Client: What surface of the target does this antibody Fv cover?

Consultant: The target is an HTH domain-containing protein from an unclassified Halomarina. The Fv lies across a helix, a neighbouring strand and nearby loops, where aliphatic side chains mix with acidic ones. All structures and binding outcomes here are computational predictions, not measurements, and would take experiments to confirm.

Client: The target sequence is: MTDSAHSETVELYVRSLTASERQVRLDETLDRLARLEAAGELDDVTVHVWGEGVCLSGPAAETPVGRDIRGTVDEFREWAASSDVDLVGFERREARSMLTDECHENLRLPALALAHRTDGDLAFVAPCADGDGCRSVGDHLDSLEGAGEDPEHSSTTAKVSIRAD

The starting Fv is: VH: QVQLKESGPGLVAPSQSLSITCTVSGFSLTNYSVNWVRQPPGKGLEWLGMIRKRGTTNYNSALKSRLSISKDNSKSQVFLKMNSLHTDDTARYYCARRLLQRMDYWGQGTTLTVSS VL: DIQMTQSPASLSASVGETVTITCRASGNVQELVAWYQQKQGKSPQLLVYYASNLADGVPSRFSGSGSGTQYSLKINSLQPEDFGSYYCQHSGNDPATFGGGTKLEIK

In silico complex, binder last:
């Protein structure tokens, strides 16, 4: 009875928590997520640092953190494929951009990404794009907050994902 | 304002069970998770477990078989239970509120002594 | 099973000095590190979260830094009220793992 079957959780992915030039935007995003969690709209919010990129091949690809990031990206790609959207900000770089021989292929990661889960399953990933445009982390948070001035307030996919019902 | 206050039996015999209550005010247990942390005399902090806003729990794996955390949202109370007490369980026990992967408010703690 | 190793275990310093406490993780903790202050006889209080963010009300003489496996807490211009114990914490996942603590004594 007190064990509701439905849960809404968010994972926020960032390049760094300590880089000063991006602190204002990150602080605003964290404040919004804290308010959503405190209001009971989200059951849990976690922050994950993934850096500027992840190594796909070479000696540097064999770290536990690297494997976790690649597994997360693979999950996001599967969600994007099934949802007919493209992930934004994930860019493969080949060996030509090498600074060392430790990493032969690198995947650049977005500065800010968000995964929203309903009952443990990926319901939405930002940033992503379809034929109509890009959906940012901020856009998803607007939907969770129910901003009344948004002319796109009829976006049922994001709103449905937020309510999970 | 946000407050957490622990209360417990103070003195318990070995092999008995412990029950400590954390009473919170200034926030709702339906909106925040709560951690339990202990500190043996003269030693550091040891995390015991957490209860989430929806009632699911996580425990320190070394103590998991002896721990149970529960709550009553309507009374604003979180409960820590520990079975099969040893003298090594003598410590100050704290509850603390979780905010985005940190413990932002702590209770003042309550001391448990496990002694014959 | 990340272990957090703090150094030094104890430290004496004079008012006005700058001190640094370090915390080494057994694996990459990705800047998910919090620091707590515990004054003698009191409960812990949050000082720093996400490696470098000061909690509300914490004086600016405190600062945190680090990445990967190495983190530090710096206290500039040490004040008498700063004595006590300091704990780092890997705050990213359950279980939350604390360092062994650093006892700071004012000369």
């Amino acid at each position: 009875m007190t064990d509701s079957a439905h849960s809404e959780t968010v994972e926020l992915y960032v390049r760094s928590l300590t880089a000063s030039e991006r602190q204002v935007r990150l602080d605003e995003t964290l404040d919004r997520l804290a308010r959503l969690e405190a209001a009971g709209e989200l059951d849990d919010v976690t922050v994950h640092v993934w850096g500027e990129g992840v190594c796909l091949s070479g000696p540097a690809a064999e770290t536990p953190v690297g494997r976790d990031i690649r597994g997360t990206v693979d999950e996001f790609r599967e969600w994007a494929a099934s949802s007919d959207v493209d992930l934004v900000g994930f860019e493969r770089r080949e060996a030509r951009s090498m600074l060392t021989d430790e990493c032969h292929e690198n995947l650049r990661l977005p500065a800010l990404a968000l995964a929203h889960r309903t009952d443990g399953d990926l319901a939405f990933v930002a940033p992503c794009a379809d034929g109509d445009g890009c959906r940012s982390v901020g856009d998803h948070l607007d939907s969770l907050e129910g901003a009344g001035e948004d002319p796109e307030h009829s976006s049922t996919t994001a709103k449905v994902s937020i309510r999970a019902d | 304002q946000v407050q957490l206050k622990e209360s417990g039996p103070g003195l318990v015999a070995p092999s008995q069970s412990l029950s400590i209550t954390c009473t919170v005010s200034g926030f709702s247990l339906t909106n925040y998770s709560v951690n339990w942390v202990r500190q043996p005399p003269g030693k550091g902090l040891e995390w015991l477990g957490m209860i989430r806003k929806r009632g699911t729990t996580n425990y320190n794996s070394a103590l998991k078989s002896r721990l149970s955390i529960s709550k009553d949202n309507s009374k604003s109370q979180v409960f820590l239970k520990m079975n099969s007490l040893h003298t090594d369980d003598t410590a100050r026990y704290y509850c603390a509120r979780r905010l985005l992967q940190r413990m932002d408010y702590w209770g003042q703690g309550t001391t448990l002594t496990v002694s014959s | 099973d990340i272990q957090m190793t703090q150094s030094p275990a104890s430290l004496s310093a004079s008012v006005g000095e700058t001190v640094t406490i370090t915390c080494r993780a057994s694996g990459n903790v990705q800047e998910l590190v919090a620091w707590y202050q515990q004054k003698q006889g009191k409960s812990p209080q949050l000082l720093v979260y996400y490696a470098s963010n000061l909690a509300d009300g914490v004086p600016s003489r405190f600062s945190g830094s680090g990445s990967g496996t190495q983190y530090s807490l710096k206290i500039n211009s040490l004040q008498p009220e700063d004595f006590g114990s300091y704990y780092c914490q890997h705050s990213g996942n359950d279980p939350a793992t604390f360092g062994g603590g650093t006892k700071l004594e004012i000369k």

Consultant: I number each chain sequentially and mark binder residues HC for heavy chain or LC for light chain. Unmarked residues are the target's.

Client: What does HC Y32F/K53Y do?

Consultant: It makes the Fv less likely to bind, by the model. HC F32 rests on target A38 just as the tyrosine does. HC K53 hydrogen-bonds to the backbone of E37 and L42, whereas its replacement only lies against D43 and D44. Losing an amine beside this acidic patch is a plausible cost, though the two mutations are not separated.

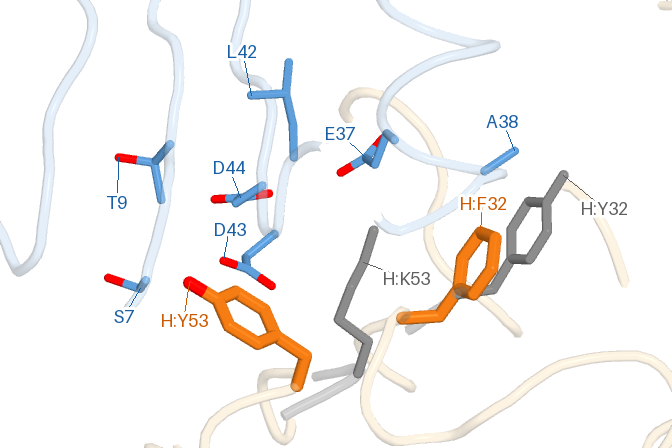
HC Y32F/K53Y near target E37, A38, L42, D43 and D44, with old side chains gray, new ones orange and target residues blue. In every panel, a dashed line is a polar contact in that particular model; some don't hold up in repeat predictions, and the text doesn't count them.

Client: And LC N53R?

Consultant: The model rates this mutant more likely to bind. The asparagine in CDR-L2 only grazes the target. Arginine reaches far enough to form a salt bridge with D27, hydrogen-bond to Q23 and the L17 backbone, and lean on L30. Its length and charge appear to suit this helix, and the mutant becomes the working design.

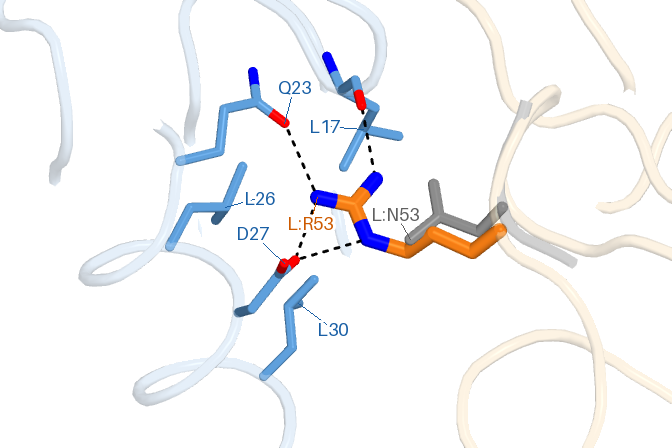
LC N53R with target L17, Q23, D27 and L30.

Client: How does LC Q30H/N93E compare with that?

Consultant: It is far less likely to bind, by the model. LC Q30 hydrogen-bonds to the target's V49 backbone and touches V49 and V65; histidine keeps only the V49 packing. LC E93 loses the asparagine's faint touch on T46. Thinner coverage of the valines may hurt, as may extra negative charge near an acidic target.

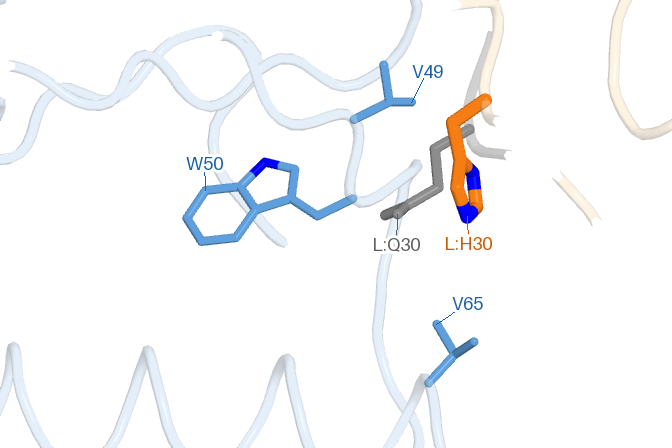
LC Q30H with target V49, W50 and V65.

Client: What about HC Y32W with LC Y50D?

Consultant: Binding becomes less likely in the prediction. LC Y50 covers target L17, L30 and V47, but aspartate reaches only L17, and a small charged group is probably a poor cover for that hydrophobic patch. HC W32 still meets A38, while neighbouring HC N31 loses its hold there, so either mutation could contribute.

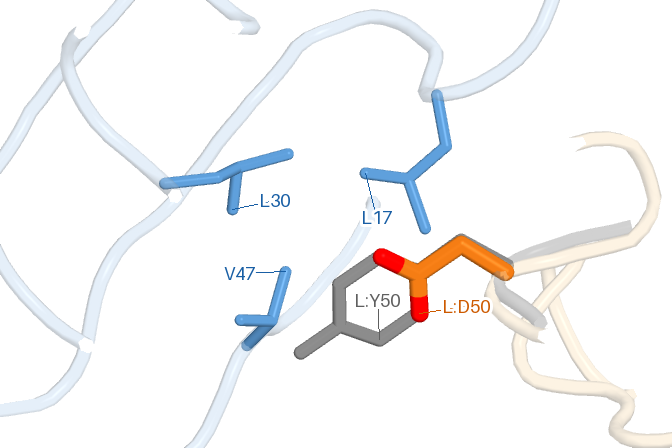
LC Y50D with target L17, L30 and V47.

Client: Suppose we take HC N31D/R98L.

Consultant: By the model, that mutant is less likely to bind. HC N31 hydrogen-bonds to the target's A38 backbone, at the end of the helix. Aspartate lacks the amide's donor group and barely reaches the surface. Leucine at HC 98 also gives up the salt bridge to D44, so two polar links go together.

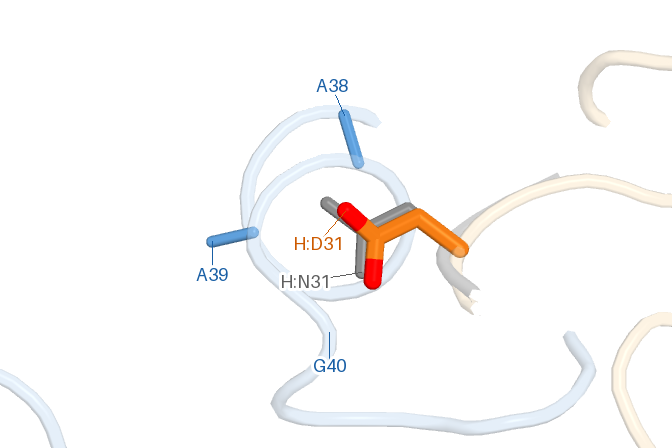
HC N31D with target A38, A39 and G40.

Client: And HC L100D with LC Y50W?

Consultant: The predicted chance of binding falls steeply, and the model cannot place the Fv reliably. In the working design, HC L100 sits against target A34, E37 and V45, and LC Y50 covers the adjacent hydrophobic patch. Aspartate might be repelled by E37 and tryptophan might be too bulky, but there are no trustworthy new contacts to check.

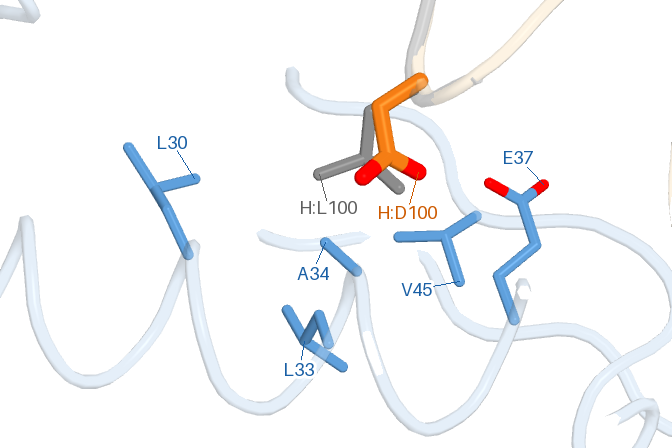
HC L100D laid onto the working design's pose, with target L30, L33, A34, E37 and V45.

Client: What happens with HC N31E and LC A51E?

Consultant: The pair comes out less likely to bind, by the model. Glutamate at HC 31, like aspartate, loses the hydrogen bond to the target's A38 backbone. LC E51 gains a bond to T18, which the alanine hardly reaches, but LC E31 loses its own. That looks like a mere exchange of partners, with two negative charges added.

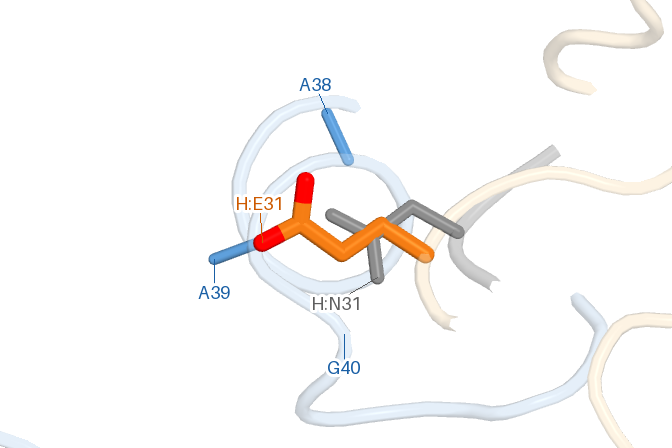
HC N31E with target A38, A39 and G40.

Client: How about HC L100S with LC R53Y?

Consultant: The modelled likelihood of binding is about the same. Serine gives up the leucine's packing but adds a hydrogen bond to target E37. Tyrosine trades the arginine's D27 salt bridge for a hydrogen bond and lies against R22, D27 and L30. The new contacts may compensate, or one mutation may mask the other. The working design stays.

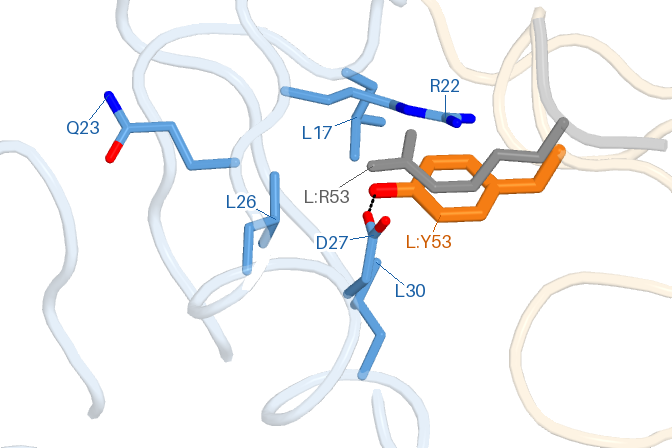
LC R53Y with target L17, R22, Q23, D27 and L30.

Client: What does HC R54I do by itself?

Consultant: It leaves the Fv about as likely to bind, by the model. The arginine in CDR-H2 forms a salt bridge with target D43 and hydrogen-bonds to the backbone of S4 and H6. Isoleucine only rests on D43. Those polar links seem to add little, perhaps because they are exposed to water, and the mutation is not kept.

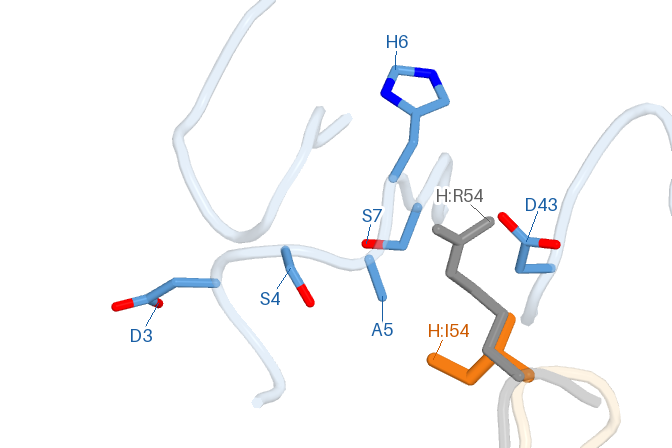
HC R54I with target S4, H6, S7 and D43.

Client: And HC R54S/L99Y?

Consultant: This one is predicted to be less likely to bind. Serine makes no lasting contact, lacking even the D43 packing that arginine and isoleucine share. HC Y99 settles on target A34, which the leucine only brushes, while HC L100 loses its contacts with E37. The cost could lie in the short serine or in the ring disturbing CDR-H3.

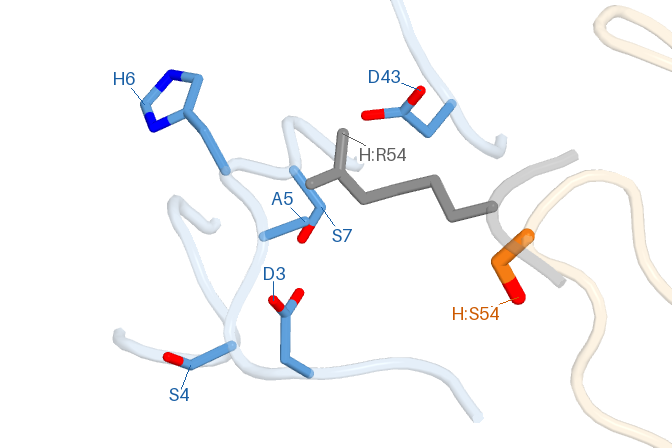
HC R54S with target S4, H6, S7 and D43.

Client: Where does LC L32F/S52H land?

Consultant: It is much less likely to bind, according to the model. Both original residues scarcely meet the target, whereas phenylalanine presses on L17, V47 and V49 and histidine hydrogen-bonds to Q23. Elsewhere, HC L100 loses E37 and HC R54 loses S7. Added light-chain bulk might unsettle the heavy chain, but the contacts do not explain so large a drop.

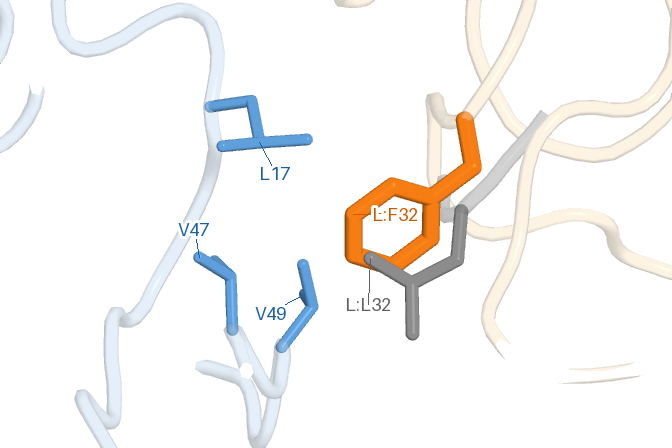
LC L32F with target L17, V47 and V49.

Client: What of HC R98Y with LC S52L?

Consultant: The model finds it neither more nor less likely to bind. Tyrosine loses the arginine's salt bridge to target D44, while leucine rests on T18, which the serine hardly touches. Either both effects are small or they cancel. Neither mutation is adopted from this mutant.

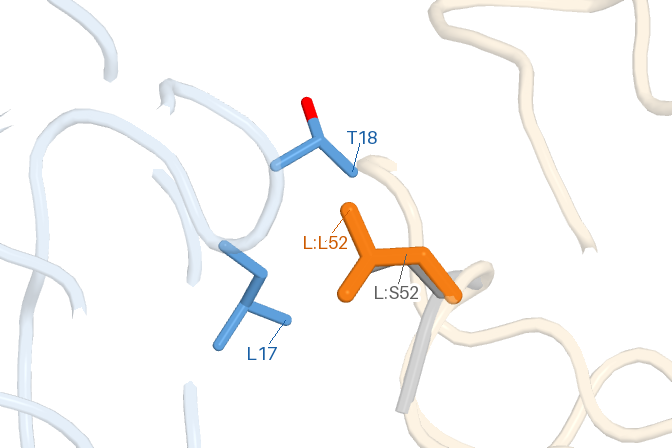
LC S52L with target L17 and T18.

Client: And HC N31T/Q101S?

Consultant: Binding is far less likely by the model, which finds no dependable arrangement for the complex. In the working design, HC N31 hydrogen-bonds to the target's A38 backbone, and HC Q101 to the V47 backbone while lying on T46 and V47. Shorter hydroxyl side chains may fail to reach those partners, though I cannot apportion the loss.

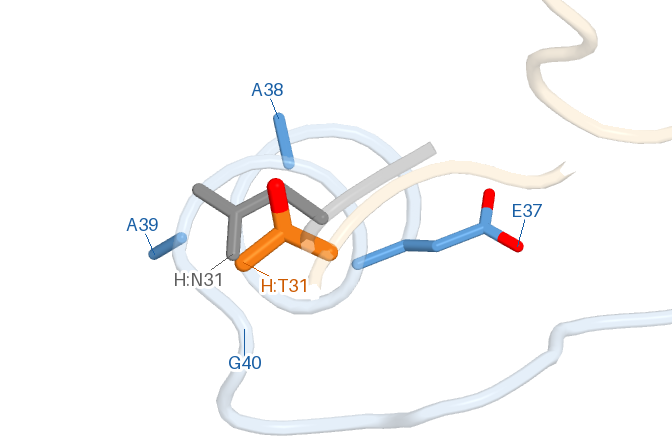
HC N31T with target E37, A38, A39 and G40.

Client: What does LC Q30F/S52L give?

Consultant: It gives an Fv that the model considers more likely to bind. Phenylalanine drops the glutamine's backbone hydrogen bond but keeps contact with both target V49 and V65, where histidine holds only V49. Leucine again adds packing on T18. Nonpolar surface plausibly suits both sites, although neither mutation appears alone. Both join LC N53R in the working design.

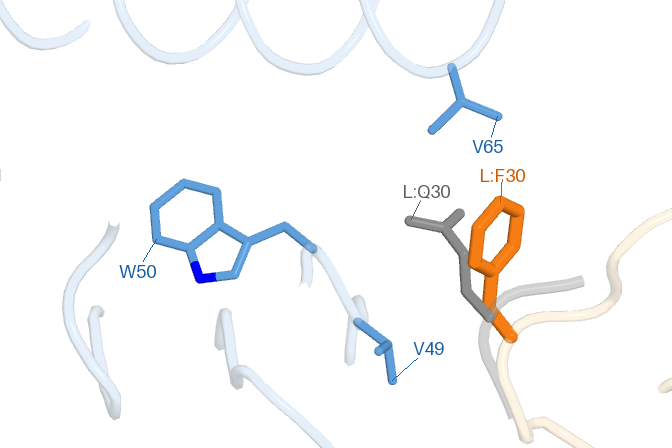
LC Q30F with target V49, W50 and V65.

Client: And HC V34I/R102I on that background?

Consultant: The predicted likelihood of binding rises. Neither original residue has a stable target contact; HC I34 still has none, and HC I102 only skims I162. Nearby, HC L99 gains packing on E37 and A38, while HC L100 and HC Q101 each shed a contact. Direct contacts explain little, so the pair may act by adjusting the loops. Both are carried forward.

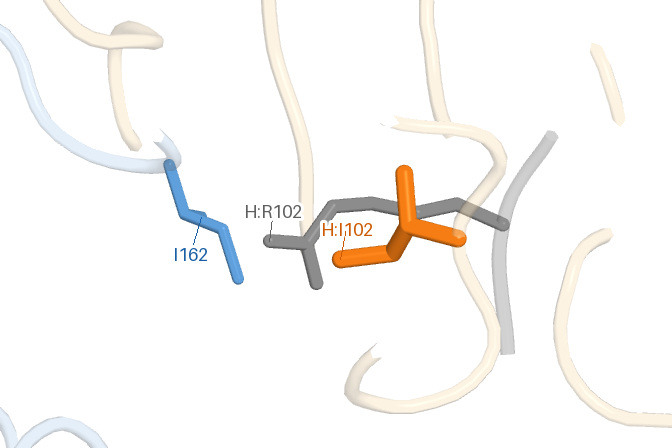
HC R102I with target I162.

Client: What about HC L100Y?

Consultant: That makes the Fv far less likely to bind, by the model. The leucine now fits against target L33, A34 and V45. Tyrosine keeps V45 and hydrogen-bonds to the L30 backbone, but the Fv shifts: HC L99 leaves E37 and A38, and LC R53 loses its bond to Q23. Since serine is tolerated in its paired mutant, the ring is probably too large for this space.

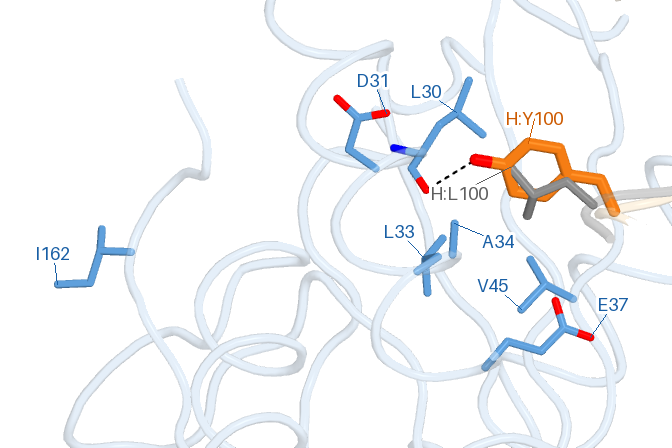
HC L100Y with target L30, L33, A34, E37 and V45.

Client: Which design is best overall?

Consultant: It is the one with HC V34I/R102I and LC Q30F/S52L/N53R. By the model it is far more likely to bind than the starting Fv, and its interface is predicted with confidence.

Its sequence is: VH: QVQLKESGPGLVAPSQSLSITCTVSGFSLTNYSINWVRQPPGKGLEWLGMIRKRGTTNYNSALKSRLSISKDNSKSQVFLKMNSLHTDDTARYYCARRLLQIMDYWGQGTTLTVSS VL: DIQMTQSPASLSASVGETVTITCRASGNVFELVAWYQQKQGKSPQLLVYYALRLADGVPSRFSGSGSGTQYSLKINSLQPEDFGSYYCQHSGNDPATFGGGTKLEIK

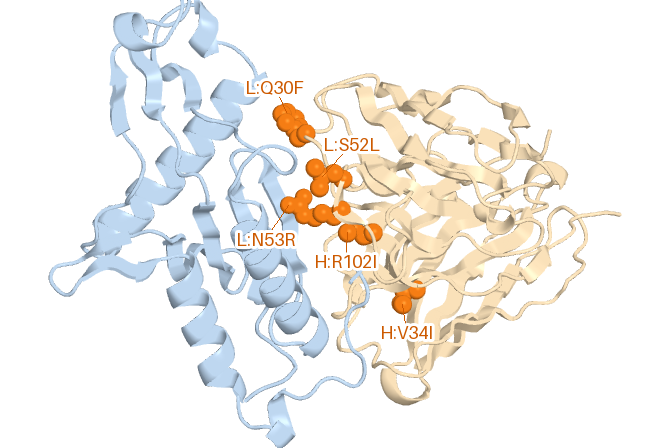
The final complex, with the target pale blue, the binder pale orange and side chains that differ from the start as orange spheres.

Client: So what does this target want from a binder?

Consultant: The predictions favor a nonpolar centre with well-placed polar contacts around it. That means a moderately sized side chain such as leucine at HC 100, between helix and strand, and tyrosine at LC 50 over target L17, L30 and V47. They favor arginine at LC 53 facing D27, the one gain traced to a single mutation, though tyrosine holds level there in a pair.

Evidence from paired mutations supports phenylalanine at LC 30 over the target's valines, leucine at LC 52 against T18, and isoleucines at HC 34 and 102. It also suggests keeping HC N31, HC K53 and HC Q101, which hydrogen-bond to the target backbone. The salt bridge from HC R54 looks dispensable when isoleucine takes its place.

The predictions argue against tyrosine at HC 100 and, less directly, against enlarging LC 32 and LC 52 to rings together. New acidic residues are also best avoided: every mutant that adds one is modelled as less likely to bind, although each carries a second mutation.